Q: The target is a putative pre-16S rRNA nuclease from a Lachnospiraceae bacterium.

Target sequence: MNLLGLDYGSVTVGVAGSDGLFLTAQPIEVIRRNRENQLRETCRRIEEIAKERGVNCLVIGYPIHLNESEGDRAKASAEFAEMLRRRTGLTTVLWDERLTTVSAHRILDEAELGYKKKAEVVDKLAAALMLQSFMDRLNSCPEEKRSLLEEIHGREG

Starting binder: MNEIRLEKEGDRKFLIAELSEGNKMIIRATKEITEEEYKKYEGMNVTDPDAVLELALKIALSFN

This is the structural model for those sequences.
């Protein structure tokens, strides 16, 4: 079982994936759309990636901000997660991504990438850093992680 | 607000676990569940942050 991390942007979604042991997150791709509200193909692509990778849970970054322009991005991310849940039937998680974008920019500044290439890499790196932070929280309690995994595997209904 | 709640949208049923710190959401996990599962959680009132986080992580790791 793998996780898929999603970084929702105005016309892009950065996509990252986990391994089956929830140890590492890796950037996969950036899904582009023509307009902010044209999400039908984006959802279809997310479902395809999830099926290919055996993913049952989508982890969507939730930006925490105190001003209204930043709050609008948080609202948009929550609405995106809700839409994905309704359209795909997949489990969704909104997760605090406080340091994701800043860390991605700092890393890429050292790589001296061109502006356009840097923007594309930032989106999927941000998704990977957000997903990694989720997995790091899970791994910070290894005894509880083992207990949770044992309960989930033993759950038959 | 830290809570576990159930929601319905027509015939579809959902289990939600949400942990917040002040007005900042930390995690919200939402899973579509069966009627049998819905009845198991009906009436459950959990606000303890550790219990809510545990359920949110359990939801995130669950298989359909």
């Amino acid at each position: 079982m793998n996780l898929l991390g999603l970084d929702y942007g105005s016309v892009t979604v950065g996509v990252a994936g986990s391994d089956g042991l929830f140890l590492t997150a890796q950037p996969i791709e950036v899904i582009r759309r023509n307009r902010e509200n044209q999400l039908r193909e984006t959802c279809r692509r997310i479902e395809e990636i999830a099926k290919e990778r055996g993913v049952n849970c989508l982890v969507i970054g939730y930006p925490i901000h105190l001003n209204e322009s930043e709050g609008d991005r948080a609202k948009a991310s929550a609405e995106f997660a809700e839409m994905l849940r309704r359209r795909t039937g997949l489990t969704t998680v909104l997760w605090d991504e406080r340091l994701t974008t800043v860390s991605a920019h700092r890393i890429l500044d050292e790589a001296e990438l061109g502006y356009k290439k840097k923007a594309e890499v930032v989106d999927k790196l941000a998704a990977a850093l957000m997903l990694q932070s989720f997995m790091d929280r899970l791994n910070s309690c290894p005894e509880e992680k083992r207990s949770l995994l044992e309960e989930i595997h033993g759950r038959e209904g | 607000m830290n809570e576990i709640r159930l929601e319905k949208e027509g015939d579809r049923k959902f289990l939600i676990a949400e942990l917040s710190e002040g007005n900042k959401m930390i995690i919200r996990a939402t899973k579509e569940i069966t009627e049998e599962e819905y009845k198991k959680y009906e009436g459950m009132n959990v606000t303890d942050p550790d219990a809510v986080l545990e359920l949110a992580l359990k939801i995130a790791l669950s298989f359909n």

A: Every structure and outcome here is computed, and nothing rests on measured binding.

Q: The binder's Glu9 forms a salt bridge with target Arg85 near the like-charged Glu82, and its Phe63 rests on target Met1. Binder Glu32 and Asn64 make only glancing contact. Is E9A/E32R/F63Y/N64K harmful or helpful?

A: It is predicted to be very harmful, leaving no reliable binding arrangement. Losing the salt bridge may contribute, but the mutations cannot be separated.

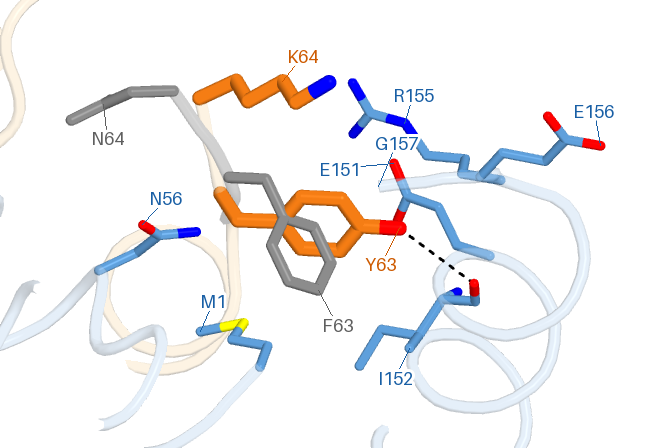
F63Y/N64K near target Met1 and Asn56, with old side chains gray, new ones orange and target residues blue, as in every close-up. In every panel, a dashed line is a polar contact in that particular model; some don't hold up in repeat predictions, and the text doesn't count them.

Q: Binder Arg28 pairs its backbone with target Leu94, and Leu61 nestles among the target's Phe22, Leu138, Leu148 and Ile152. Binder Lys31 and Leu53 graze the surface. What is the impact of R28Q/K31R/L53A/L61F?

A: Predicted binding strength falls sharply, and the complex is uncertain. A rigid ring at 61 might crowd that hydrophobic pocket, though the other mutations could share the blame.

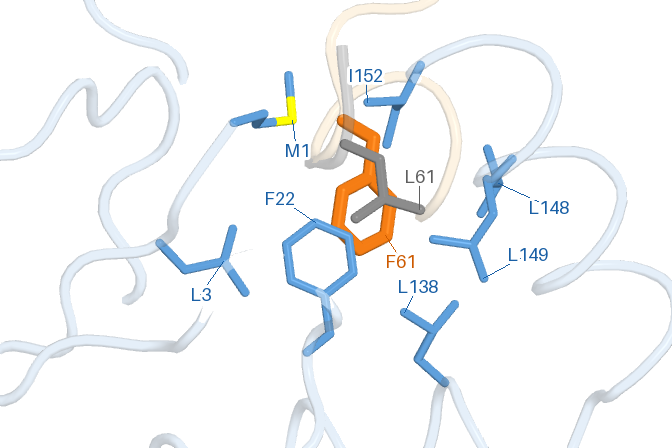
L61F among target Phe22, Leu138, Leu148 and Ile152.

Q: Binder Arg12 hydrogen-bonds to the backbone of target Arg86, Ile26 pairs with the backbone of target Asp96, and Glu37 has no lasting contact. How would R12W/I26V/E37Q/L61I, which also alters the pocket leucine, fare?

A: Likely far worse than the baseline, with no dependable placement. Tryptophan lacks arginine's flexible reach and isoleucine branches closer to the backbone than leucine, so either could be responsible.

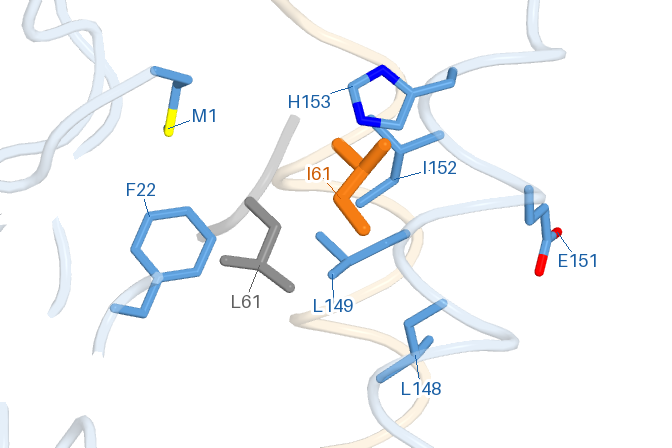
L61I overlaid on the baseline's pose, near target Phe22, Leu148 and Ile152.

Q: Binder Met25 lies against the target's Tyr62 and Leu94, while binder Asn64 brushes target Asn56. How is binding affected by M25R/N64D?

A: Very negatively in the prediction, which finds no convincing complex. Putting a charge on that hydrophobic patch is a plausible cause, though M25R is not isolated.

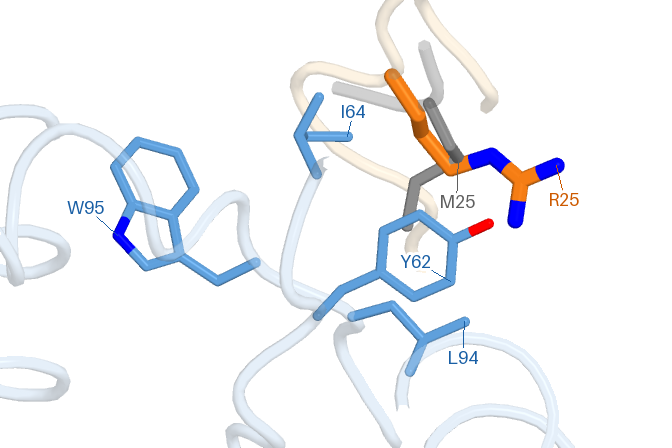
M25R beside target Tyr62 and Leu94.

Q: E9I/I26L/L53A/L61A changes the binder's salt-bridging glutamate, its backbone-paired isoleucine, the leucine grazing target Arg137 and the pocket leucine. Does it harm or help?

A: The predicted harm is large, and the binder's position is unresolved. Isoleucine cannot form the salt bridge, and alanine probably leaves the pocket underfilled.

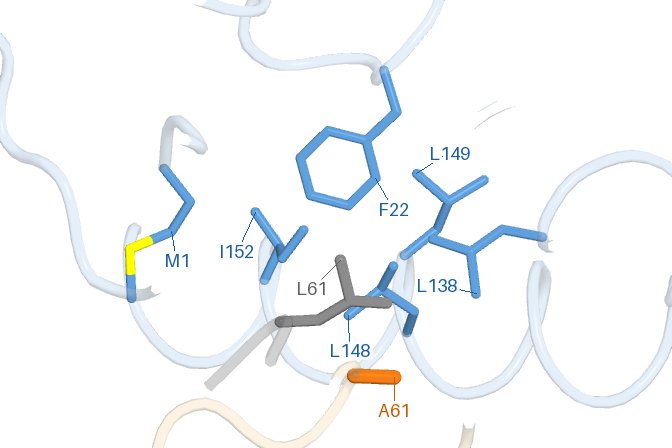
L61A facing target Phe22, Leu138, Leu148 and Ile152.

Q: Binder Lys31, on the third strand, just reaches target Thr91, and Leu55, on the second helix, has no steady contact. What does K31S/L55F do to binding strength?

A: It is predicted to increase, and this variant becomes the baseline. Ser31 sits against target Thr91 and hydrogen-bonds to it, while binder Ala60 loses its packing with target Phe134. The short hydroxyl side chain plausibly suits this spot, though Phe55, still without steady contact, could help indirectly.

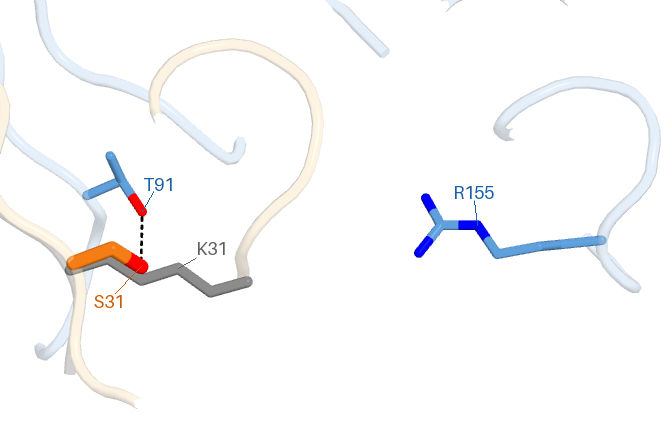
K31S next to target Thr91.

Q: Binder Arg12 now only skims the target's Arg85, Arg86 and Gly89, and the loop residue Asn23 skims target Glu68 and Glu70. How would R12W/N23H compare with the baseline?

A: Likely far worse, with no trustworthy complex. Such light contacts do not explain it, although both variants carrying Trp12 fare badly.

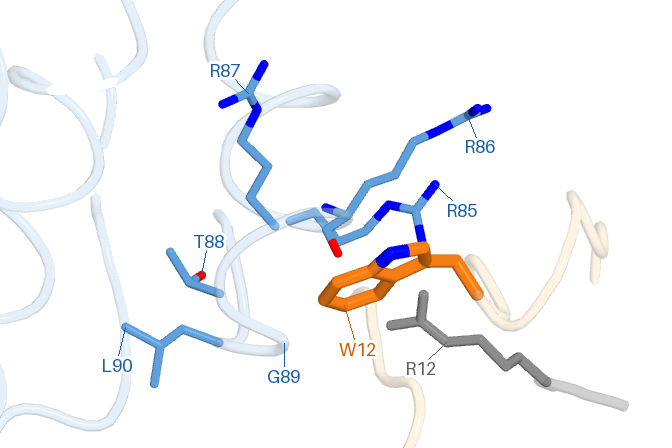
R12W overlaid on the baseline's pose, near target Arg85, Arg86 and Gly89.

Q: Binder Lys24 leans on the target's Ile64 and like-charged Arg98. Binder Ala60 lightly touches a patch including target Val93 and Phe134. How does binding respond to K24F/A60I?

A: Very negatively, as modelled. Phe24 meets target Ile64 and His65, and Ile60 presses on Val93 and Phe134. However, binder Leu57 loses its packing with Phe134, and Leu61 with Leu138. Extra bulk at 60 may push the helix away, though K24F could also matter.

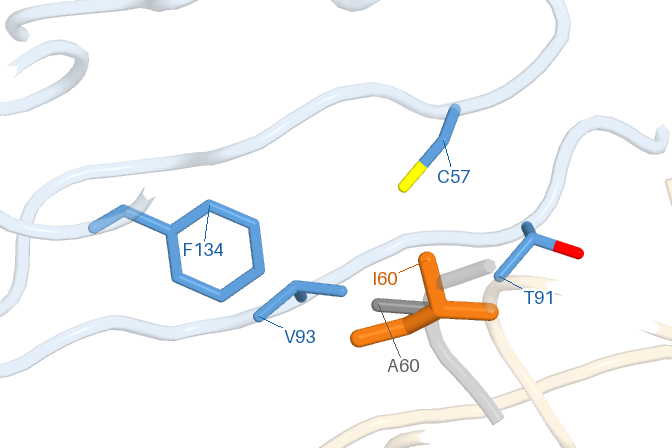
A60I against target Val93 and Phe134.

Q: Binder Glu54 sits against target Glu144, another negative charge. Is E54T harmful or helpful?

A: Neither; it is predicted to be roughly neutral and is not kept. Thr54 hardly reaches Glu144, so reduced repulsion may be offset by lost contact.

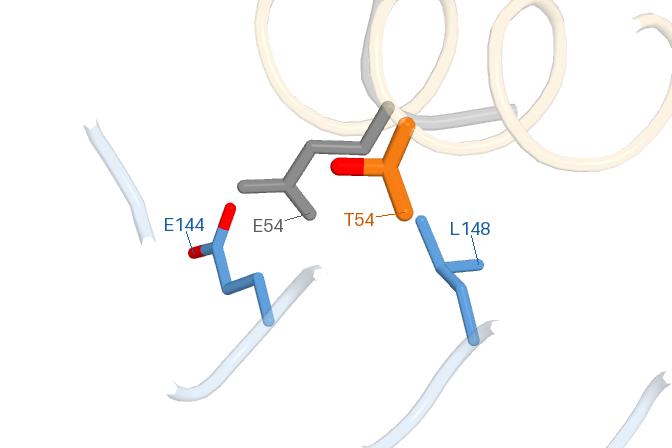
E54T near target Glu144 and Leu148.

Q: Binder Arg28 both packs against target Leu94 and hydrogen-bonds to its backbone. What is the impact of R28M?

A: Predicted binding strength is essentially unaffected, and the baseline stands. Met28 keeps both interactions, suggesting that the charge is dispensable.

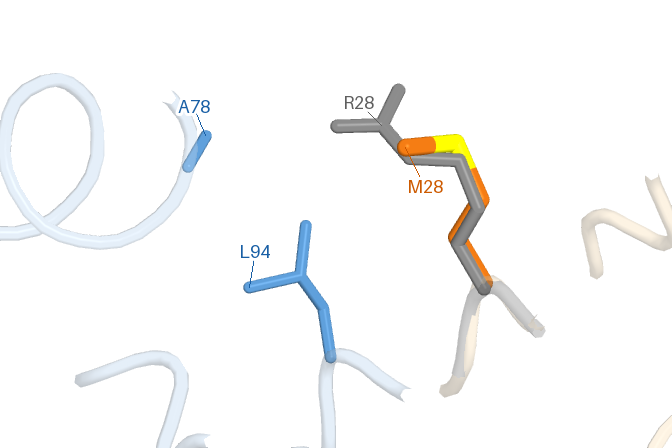
R28M beside target Ala78 and Leu94.

Q: Binder Met25 covers target Tyr62 and Leu94, Leu53 and Ala60 touch only lightly, and Leu61 contacts the target's Met1, Phe22, Leu138 and Leu148. How would M25E/L53Y/A60L/L61I fare?

A: Likely far worse than the baseline, with no credible arrangement. It combines earlier suspects: charge at 25, bulk at 60 and a different shape at 61.

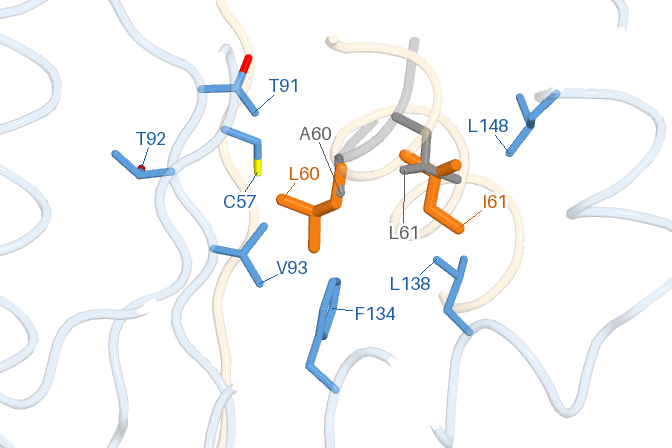
L61I/A60L overlaid on the baseline's pose, near target Val93, Phe134, Leu138 and Leu148.

Q: Binder Leu57, on the second helix, rests on target Phe134 and Leu138. How is binding affected by L57F?

A: Positively in the prediction, making this the new baseline. Phe57 keeps those partners and adds target Arg137. Its broad ring probably covers this largely hydrophobic surface more fully.

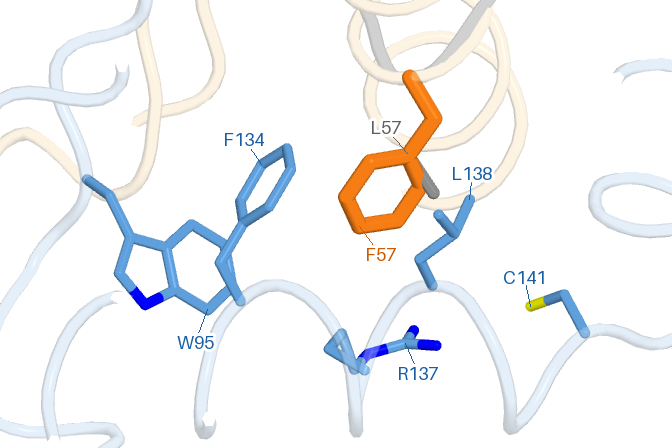
L57F against target Phe134, Arg137 and Leu138.

Q: Binder Arg28 still lies along target Leu94, backbone to backbone. Does R28K harm or help?

A: Neither, by prediction, so arginine stays. Lys28 preserves the packing and hydrogen bond. As with methionine, a long, flexible side chain seems sufficient.

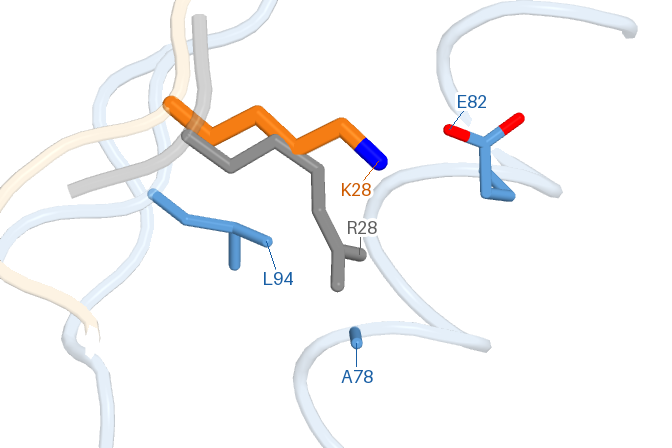
R28K near target Ala78, Glu82 and Leu94.

Q: Binder Lys24 lies against target Arg98, Leu53 grazes target Arg137, Glu54 abuts target Glu144, and Ser62 hydrogen-bonds to target Glu151. What does K24R/L53M/E54N/S62G do to binding strength?

A: It is expected to increase, and all these mutations enter the baseline. Arg24 forms a salt bridge with target Asp96 and packs against Ile64 and the still like-charged Arg98. Met53 and Asn54 touch lightly, and Gly62 gives up the hydrogen bond. Binder Lys58 gains packing with target Leu148, and Phe63 with Glu151. The salt bridge is a plausible contributor, but no mutation is isolated.

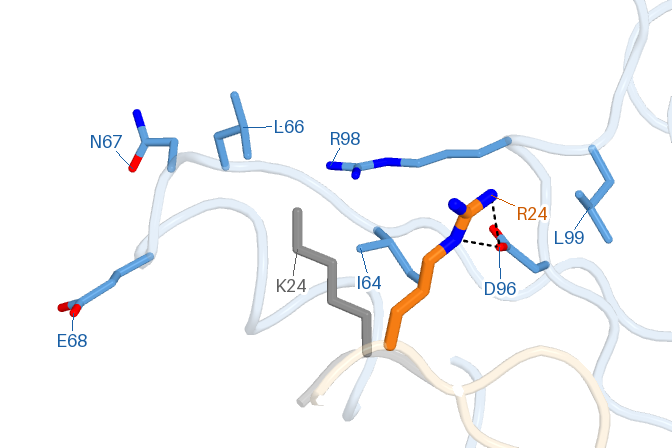
K24R among target Ile64, Asp96 and Arg98.

Q: Binder Ile59 makes only faint contact with target Thr91. How would the binder fare with I59Y?

A: Likely worse than the baseline, which stays. Tyr59 makes no closer contact, while binder Glu9 and Arg12 lose their salt bridge and backbone hydrogen bond, respectively, with target Arg86. The larger ring may shift the binder indirectly.

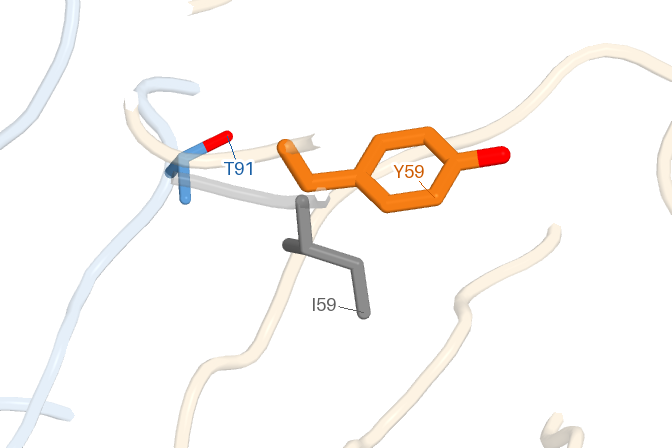
I59Y near target Thr91.

Q: Binder Arg24 bridges to target Asp96 and leans on Ile64 and Arg98, while binder Ile27 packs against target Val93 and Trp95. How is binding affected by R24Q/I27L?

A: Negatively, as computed, so neither mutation is kept. Gln24 loses the salt bridge and only brushes Ile64, and Leu27 retains Trp95 but not Val93. New packing of binder Ile26 on target Asp96 and of Ala60 on Phe134 apparently does not compensate.

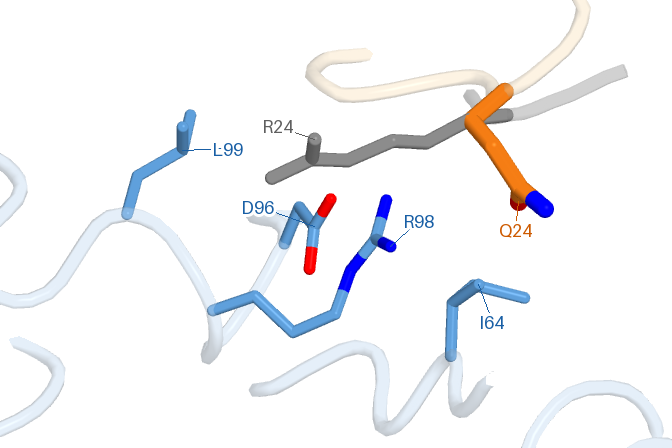
R24Q near target Ile64, Asp96 and Arg98.

Q: Which design comes out best overall?

A: The one carrying K24R/K31S/L53M/E54N/L55F/L57F/S62G, which has a confidently modelled interface and is predicted to bind far better than the starting binder.

Final binder: MNEIRLEKEGDRKFLIAELSEGNRMIIRATSEITEEEYKKYEGMNVTDPDAVMNFAFKIALGFN

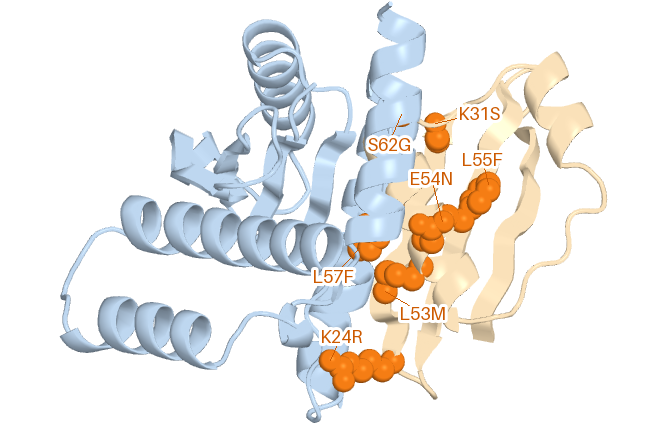
The final complex, with the target pale blue, the binder pale orange and side chains that differ from the start as orange spheres.

Q: What does this target want from a binder?

A: The predictions favor a strand paired with the target's own, with binder positions 26, 28 and 30 hydrogen-bonding to the backbones of target Asp96, Leu94 and Thr92. Along it, they favor hydrophobic Met25 and Ile27, an arginine at 24 that reaches target Asp96, and a small hydroxyl at 31 for target Thr91. Position 28 accepts arginine, lysine or methionine. Nearby, binder Glu9, Arg12 and Phe14 engage the target's Arg85 and Arg86.

On the helix, they favor an aromatic ring at 57 against target Phe134, Arg137 and Leu138, the clearest single gain, and leucine at 61 in the pocket lined by target Phe22, Leu138, Leu148 and Ile152.

They disfavor tyrosine at 59. Charge at 25, bulk at 60, tryptophan at 12 and replacing Glu9 or Leu61 also look risky, though each appears only alongside other mutations.